# A nanobody at the surface of a PIN domain

The target is a PIN domain-containing protein from Cyanophyceae. All structures and binding effects described here are computed, and none has been measured.

Target sequence: MRRVFADTGYWVALLNPKDELHQKARDISKQMDSLYIFTSEMVLAEVLNDFSKRGAFFRQAAIELIESLYNHPNVTVIQQPDYRVWVKQP

Starting nanobody: EVQLVESGGGLVQPGGSLRLSCVGSGRSYLIDPAGWYRQAPGQEPEFLARISLDGTTTYADSVKGRFTISRDLAKSTVYLQMDYLKPEDTAVYYCNAEWLLIDVNAWGQGTQVTVSS

Predicted complex (target, then binder):
Amino acid sequence: MRRVFADTGYWVALLNPKDELHQKARDISKQMDSLYIFTSEMVLAEVLNDFSKRGAFFRQAAIELIESLYNHPNVTVIQQPDYRVWVKQP
Amino acid sequence: EVQLVESGGGLVQPGGSLRLSCVGSGRSYLIDPAGWYRQAPGQEPEFLARISLDGTTTYADSVKGRFTISRDLAKSTVYLQMDYLKPEDTAVYYCNAEWLLIDVNAWGQGTQVTVSS
Repeated sequence: MRRVFADTGYWVALLNPKDELHQKARDISKQMDSLYIFTSEMVLAEVLNDFSKRGAFFRQAAIELIESLYNHPNVTVIQQPDYRVWVKQP
Repeated sequence: EVQLVESGGGLVQPGGSLRLSCVGSGRSYLIDPAGWYRQAPGQEPEFLARISLDGTTTYADSVKGRFTISRDLAKSTVYLQMDYLKPEDTAVYYCNAEWLLIDVNAWGQGTQVTVSS
């Protein structure tokens, strides 16, 4: 299986039917059973923040997406240490 | 394993109201789009309503103004509020949905709505 990193732009495009890249994001999401997808807690926080600005409905959609990603067998959410991200890597 | 379960059908008098529910399995899997169809005996299935993740709705002309599709994202549930029901609305009502993060398009097993005196 190929390994790919999904950034904020991908998730935003997936959730917003009016996004210019929405259909491309949907096509990629249909292949998720054949891909290993990596994303990060920081990316997902950015997604939630962006959609929270668009109203309660979109905020809830972002929450449901994030919960789905943590439960998806082919998705890995890279965890960041709280303060260690700001200090240094060992 | 994904599943859709309809409920809320029944017998109602002309002019009455019913609210159908469609619950998706795997509450952490997001559904987009979701919709309702119906089929009366001896007829082809008829599209009624669809709702997209951004809240955009589409209705068939035959039910516009009487039926309202809505959803509760946290409960993975899609609703069809049916008002001013007529005998010609008698049918089996099916929900249909596509899961966003898996390649699945699913149908429920249907719920009977009968509009009769």

Residues are numbered sequentially along each chain, without an antibody numbering scheme.

The nanobody starts with all three binding loops against a largely helical surface. In CDR1, its L30 rests on target E64 and its D32 forms a salt bridge with target R26. In CDR2, its L53 touches target L15 and A61, while its D54 pairs with target K18. In CDR3, its L100 meets target L14 and R26, and its L101 lies against target M32, L65, S68 and L69. Framework residues R71 and L73 lean on target F57.

Each round makes replacements in the parent sequence, the best nanobody so far, and is judged against it.

## The loops against the target helices

What does L30N+D54W do? It is predicted to impair binding severely, and no reliable pose emerges. Asparagine shortens the side chain resting on target E64 and makes it polar, while tryptophan cannot form a salt bridge with target K18. Either could be responsible.

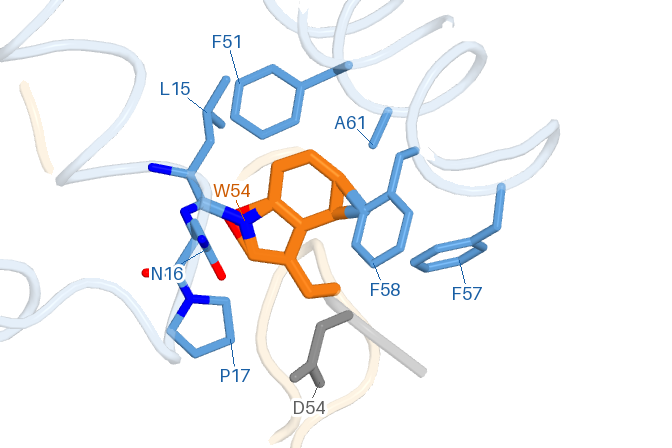
D54W beside target P17, F57 and F58, with the old side chain gray, the new one orange and target residues blue. These views use one predicted model apiece and draw its polar contacts as dashes; the description keeps to bonds found in a majority of the models.

How does S28G+E98S+L101Q fare? Binding is predicted to diminish sharply, with the pose left uncertain. Serine gives up E98's salt bridges to target R26 and K30, and glutamine brings a polar amide to the hydrophobic patch around target L65. Glycine may also loosen the backbone that hydrogen-bonds to target S68.

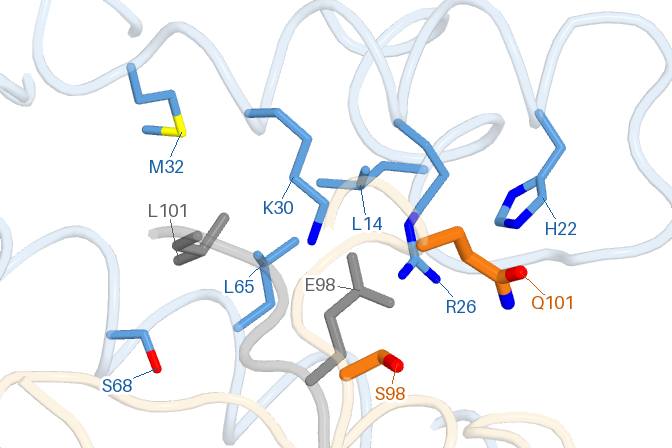
L101Q and E98S overlaid on the earlier pose, near target R26, K30, M32 and L65.

What about E98D alone? Predicted binding is essentially unchanged. The shorter acid keeps the salt bridge to target R26 and loses the one to K30, which therefore seems dispensable. The parent sequence stays.

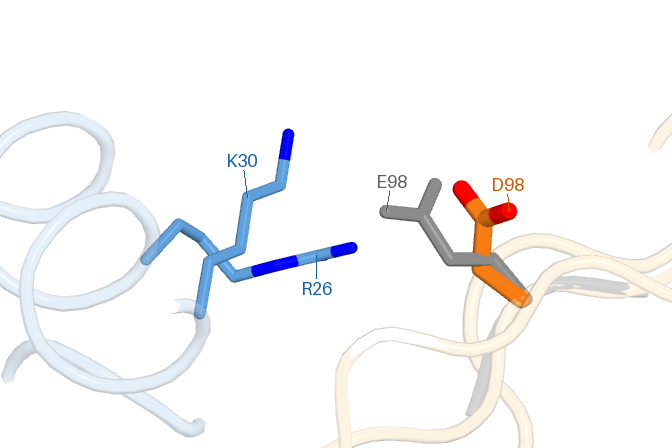
E98D with target R26 and K30.

What follows from S28A+D32G+L101Y? The variant is predicted to bind more weakly, and its placement is doubtful. Glycine removes the charge that D32 offers target R26, and tyrosine may fit poorly in leucine's place against target L65. Alanine can still make the backbone bond to target S68 in principle.

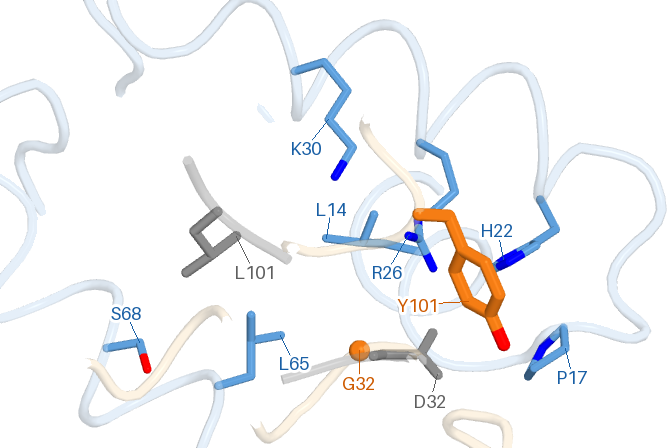
L101Y and D32G overlaid on the earlier pose, near target L14, R26 and L65.

Does L30M change anything? Binding is predicted to stay about level. The flexible methionine still touches target E64 and reaches A61 and L65, but the backbone hydrogen bond to target S68 goes. The changes may offset each other, and leucine is retained.

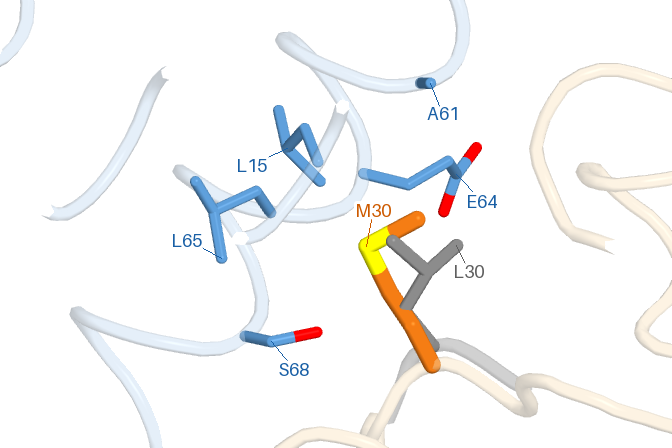
L30M among target A61, E64, L65 and S68.

## CDR2 and the hydrophobic surface

What is the effect of G55A? It makes little predicted difference. The added methyl in CDR2 turns a glancing contact with target F57 into real packing, while binder E98 loses its salt bridge to target K30. This replacement is not kept.

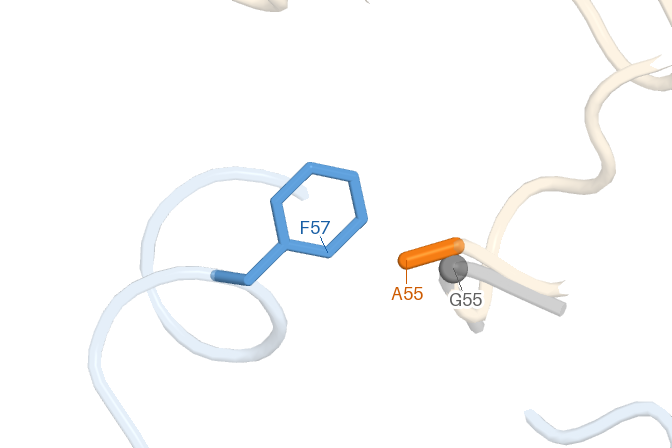
G55A next to target F57.

Where does L30I+L53I+L100F lead? It is predicted to diminish binding, leaving no dependable pose. The three leucines lie against target E64, L15 and L14 respectively. All stay hydrophobic, so shape is the likelier problem: isoleucine branches near the backbone, and phenylalanine is larger and flat.

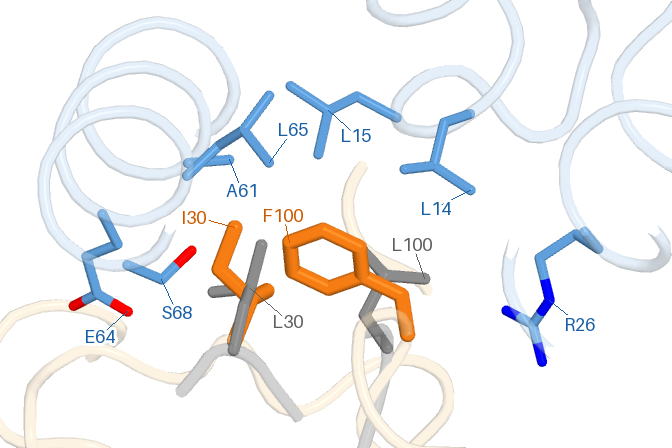
L100F and L30I near target L14, R26, E64 and L65.

And S28N+D54K+L101I? This nanobody is predicted to bind far more weakly and cannot be placed with confidence. Lysine puts a positive charge where D54 pairs with target K18, inviting repulsion. Isoleucine reshapes the contact with target M32 and L65, and asparagine enlarges the residue beside target S68, so the cause cannot be isolated.

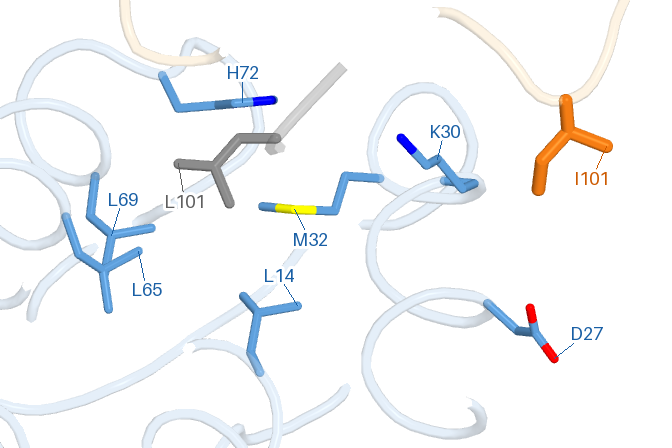
L101I overlaid on the earlier pose, among target M32, L65, L69 and H72.

What comes of L53F+D54E+I102W? The combination is predicted to impair binding, and the pose is unresolved. Glutamate preserves the charge facing target K18 but adds length. The new rings may crowd target L15 and A61 on one side, or K30, D33 and H72, which binder I102 only brushes, on the other.

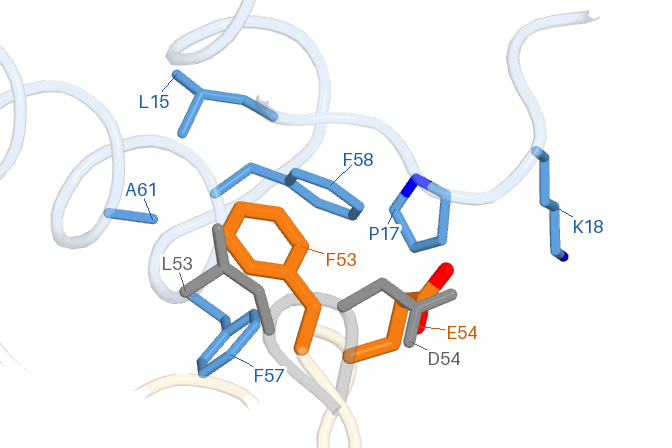
L53F and D54E near target L15, P17, K18 and A61.

How does Y29D+L101A+D103P compare? A large loss of binding is predicted, without a trustworthy pose. Aspartate removes the ring lying on target H72, and alanine strips away most of the side chain that meets target M32, L65 and L69. Proline could also distort CDR3 near target K30.

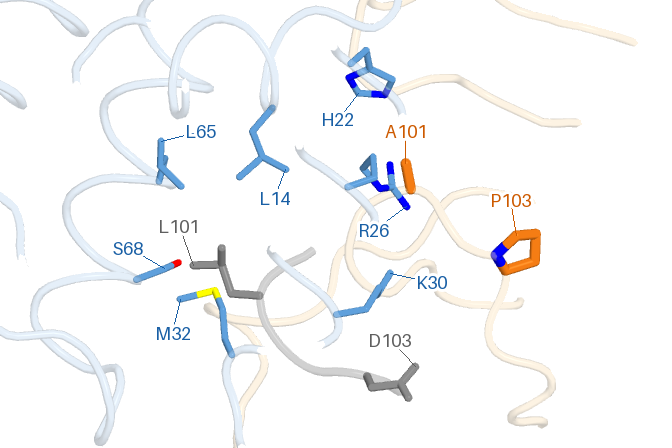
L101A and D103P overlaid on the earlier pose, near target K30, M32 and L65.

## Between target F57 and R26

What happens with P33N+G55P? The pair is predicted to improve binding and enters the parent sequence. Binder P55 packs against target F57, while N33, replacing a proline that grazes target R26, makes no lasting contact. Binder L53 leaves target L15 and A61, and binder D32 loses its backbone bond to target R26. Since alanine also reaches F57 without benefit, altered loop shape may matter more than that contact.

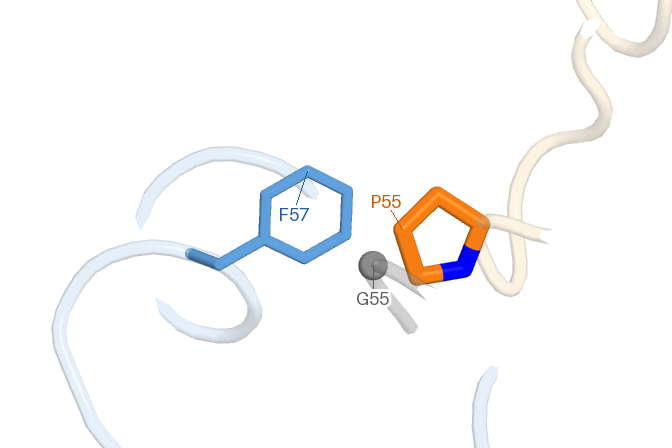
G55P against target F57.

What does R27L+D32P+L101W bring? It is predicted to diminish binding greatly, and the model finds no convincing arrangement. Leucine cannot make R27's hydrogen bond to the backbone of target N71, and proline forfeits D32's current salt bridges to target R26 and K30. Tryptophan may be too bulky for the site by target L65 and L69.

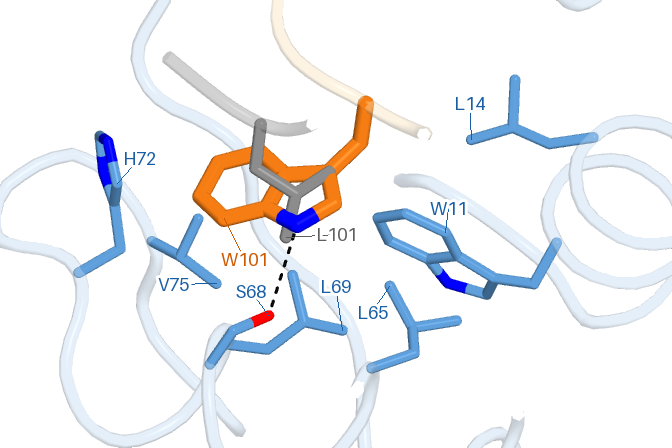
L101W among target W11, L14, L65 and L69.

How does L30R perform? On its own it is predicted to impair binding drastically, leaving the pose in doubt. Although target E64 offers an opposite charge, leucine also packs on target L65. With methionine tolerated here, the likely difficulty is burying a charged group against a hydrophobic surface.

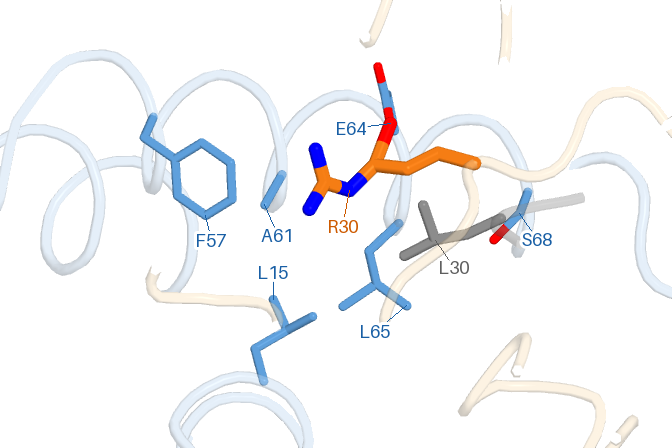
L30R near target L15, A61, E64 and L65.

What results from D32Y+L100E? Much weaker binding is predicted, with no settled pose. Tyrosine abandons the salt bridges to target R26 and K30, while glutamate puts a charge where leucine packs on target L14 and R26. This round alone cannot separate the two.

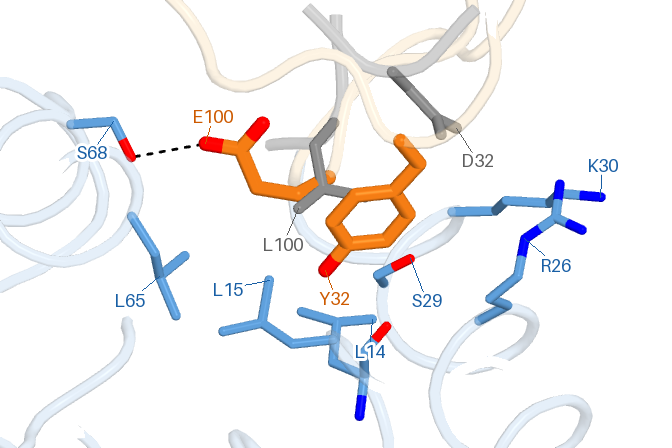
L100E and D32Y near target L14, R26 and K30.

## CDR1 and CDR3 along the rim

What does W99Y do? It is predicted to boost binding and is carried forward. By now the tryptophan only skims target K30, and tyrosine has no consistent target contact. Binder S28 also loses its backbone bond to target S68, so the contacts do not explain the gain.

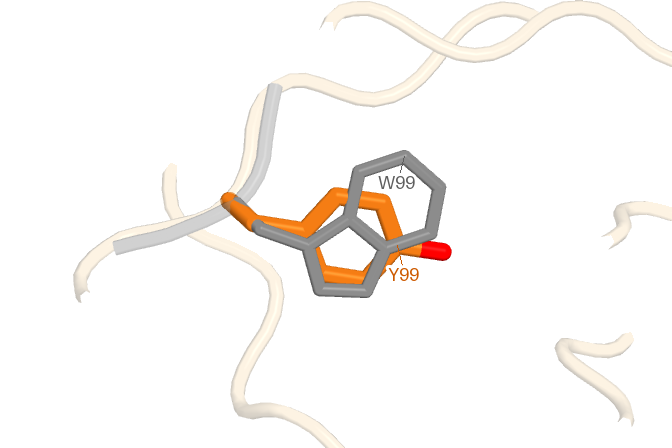
W99Y, with no target residue close enough to be drawn.

How does L30M+D32Y+T56D turn out? The variant is predicted to bind much more tightly and becomes the parent sequence. Binder M30 spreads across target L15, A61, E64 and L65. Binder Y32 trades a salt bridge with target R26 for packing on R26 and H22, plus a hydrogen bond to H22. Binder D56 adds a salt bridge to target K18 where threonine had no steady contact.

Elsewhere, binder Y29 gains target P73, while binder L100 stops packing on target R26. No single replacement can take the credit, and L30M alone was neutral earlier. Still, Y32 is tolerated here, which points toward L100E as the trouble in their joint round.

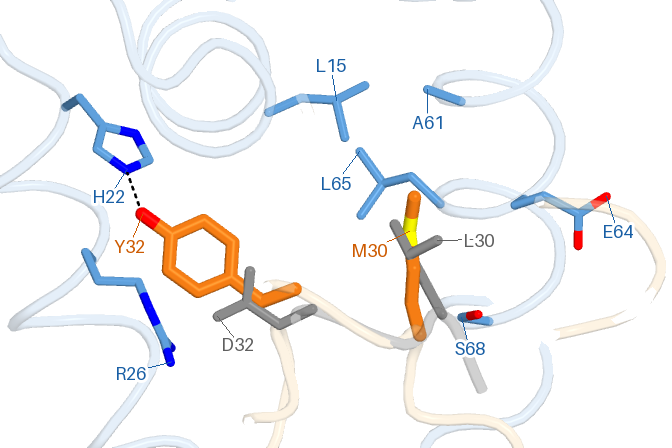
L30M and D32Y with target L15, H22, R26, E64 and L65.

What about S28Q+P55A+E98D? These replacements are predicted to improve binding, and all are kept. The longer Q28 exchanges serine's hydrogen bond to target S68 for packing on target N71 and H72. Binder A55 still touches target F57, while D98 retains only a faint contact with target R26. Binder M30 shifts from target L15 and A61 toward S68. Glutamine's reach is a plausible contributor, though it is never tested alone.

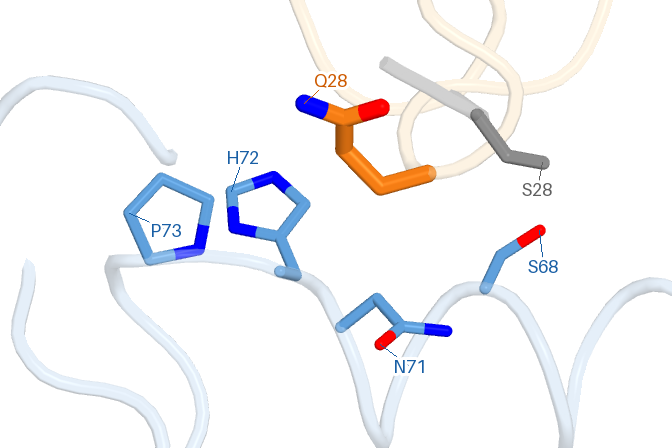
S28Q beside target S68, N71, H72 and P73.

What is the effect of Y32I+Y99N+D103Y? Binding is predicted to diminish steeply, and no firm pose is found. Isoleucine lacks the ring and hydroxyl with which Y32 engages target H22. The other replacements alter CDR3 where Y99's backbone bonds to target R26 and D103 touches target K30, so they may contribute too.

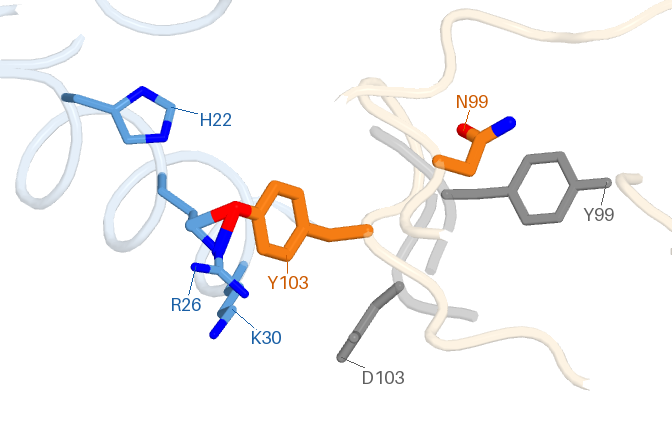
D103Y and Y99N near target H22, R26 and K30.

## What the target wants

The best design carries S28Q+L30M+D32Y+P33N+G55A+T56D+E98D+W99Y. It is predicted to bind far more tightly than the starting nanobody, with a confidently modelled interface.

Final nanobody: EVQLVESGGGLVQPGGSLRLSCVGSGRQYMIYNAGWYRQAPGQEPEFLARISLDADTTYADSVKGRFTISRDLAKSTVYLQMDYLKPEDTAVYYCNADYLLIDVNAWGQGTQVTVSS

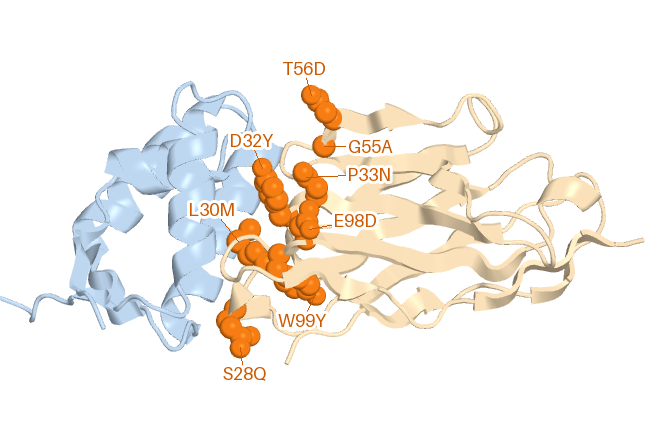
The final complex, with the target pale blue, the binder pale orange and side chains that differ from the start as orange spheres.

The predictions favor a hydrophobic center: methionine or leucine at binder position 30 against target E64 and L65, and leucines at 53, 100 and 101 against target L15, L14 and the M32/L65 patch respectively. Every variant replacing one of those last three leucines fares worse, though always with other replacements present.

Around that center, they favor aspartates at binder 54 and 56 for target K18, tyrosine at 32 for target H22 and R26, and glutamine at 28 and tyrosine at 29 near target H72. Target F57 is covered by a compact residue at binder 55 together with framework R71 and L73. Tyrosine is preferred to tryptophan at binder 99, while the salt bridges from binder 98 appear optional.

The clearest thing to avoid is arginine at binder position 30. More tentatively, the predictions discourage polar or charged groups at the other hydrophobic positions, changes in the size or shape of binder L101, and a positive charge facing target K18.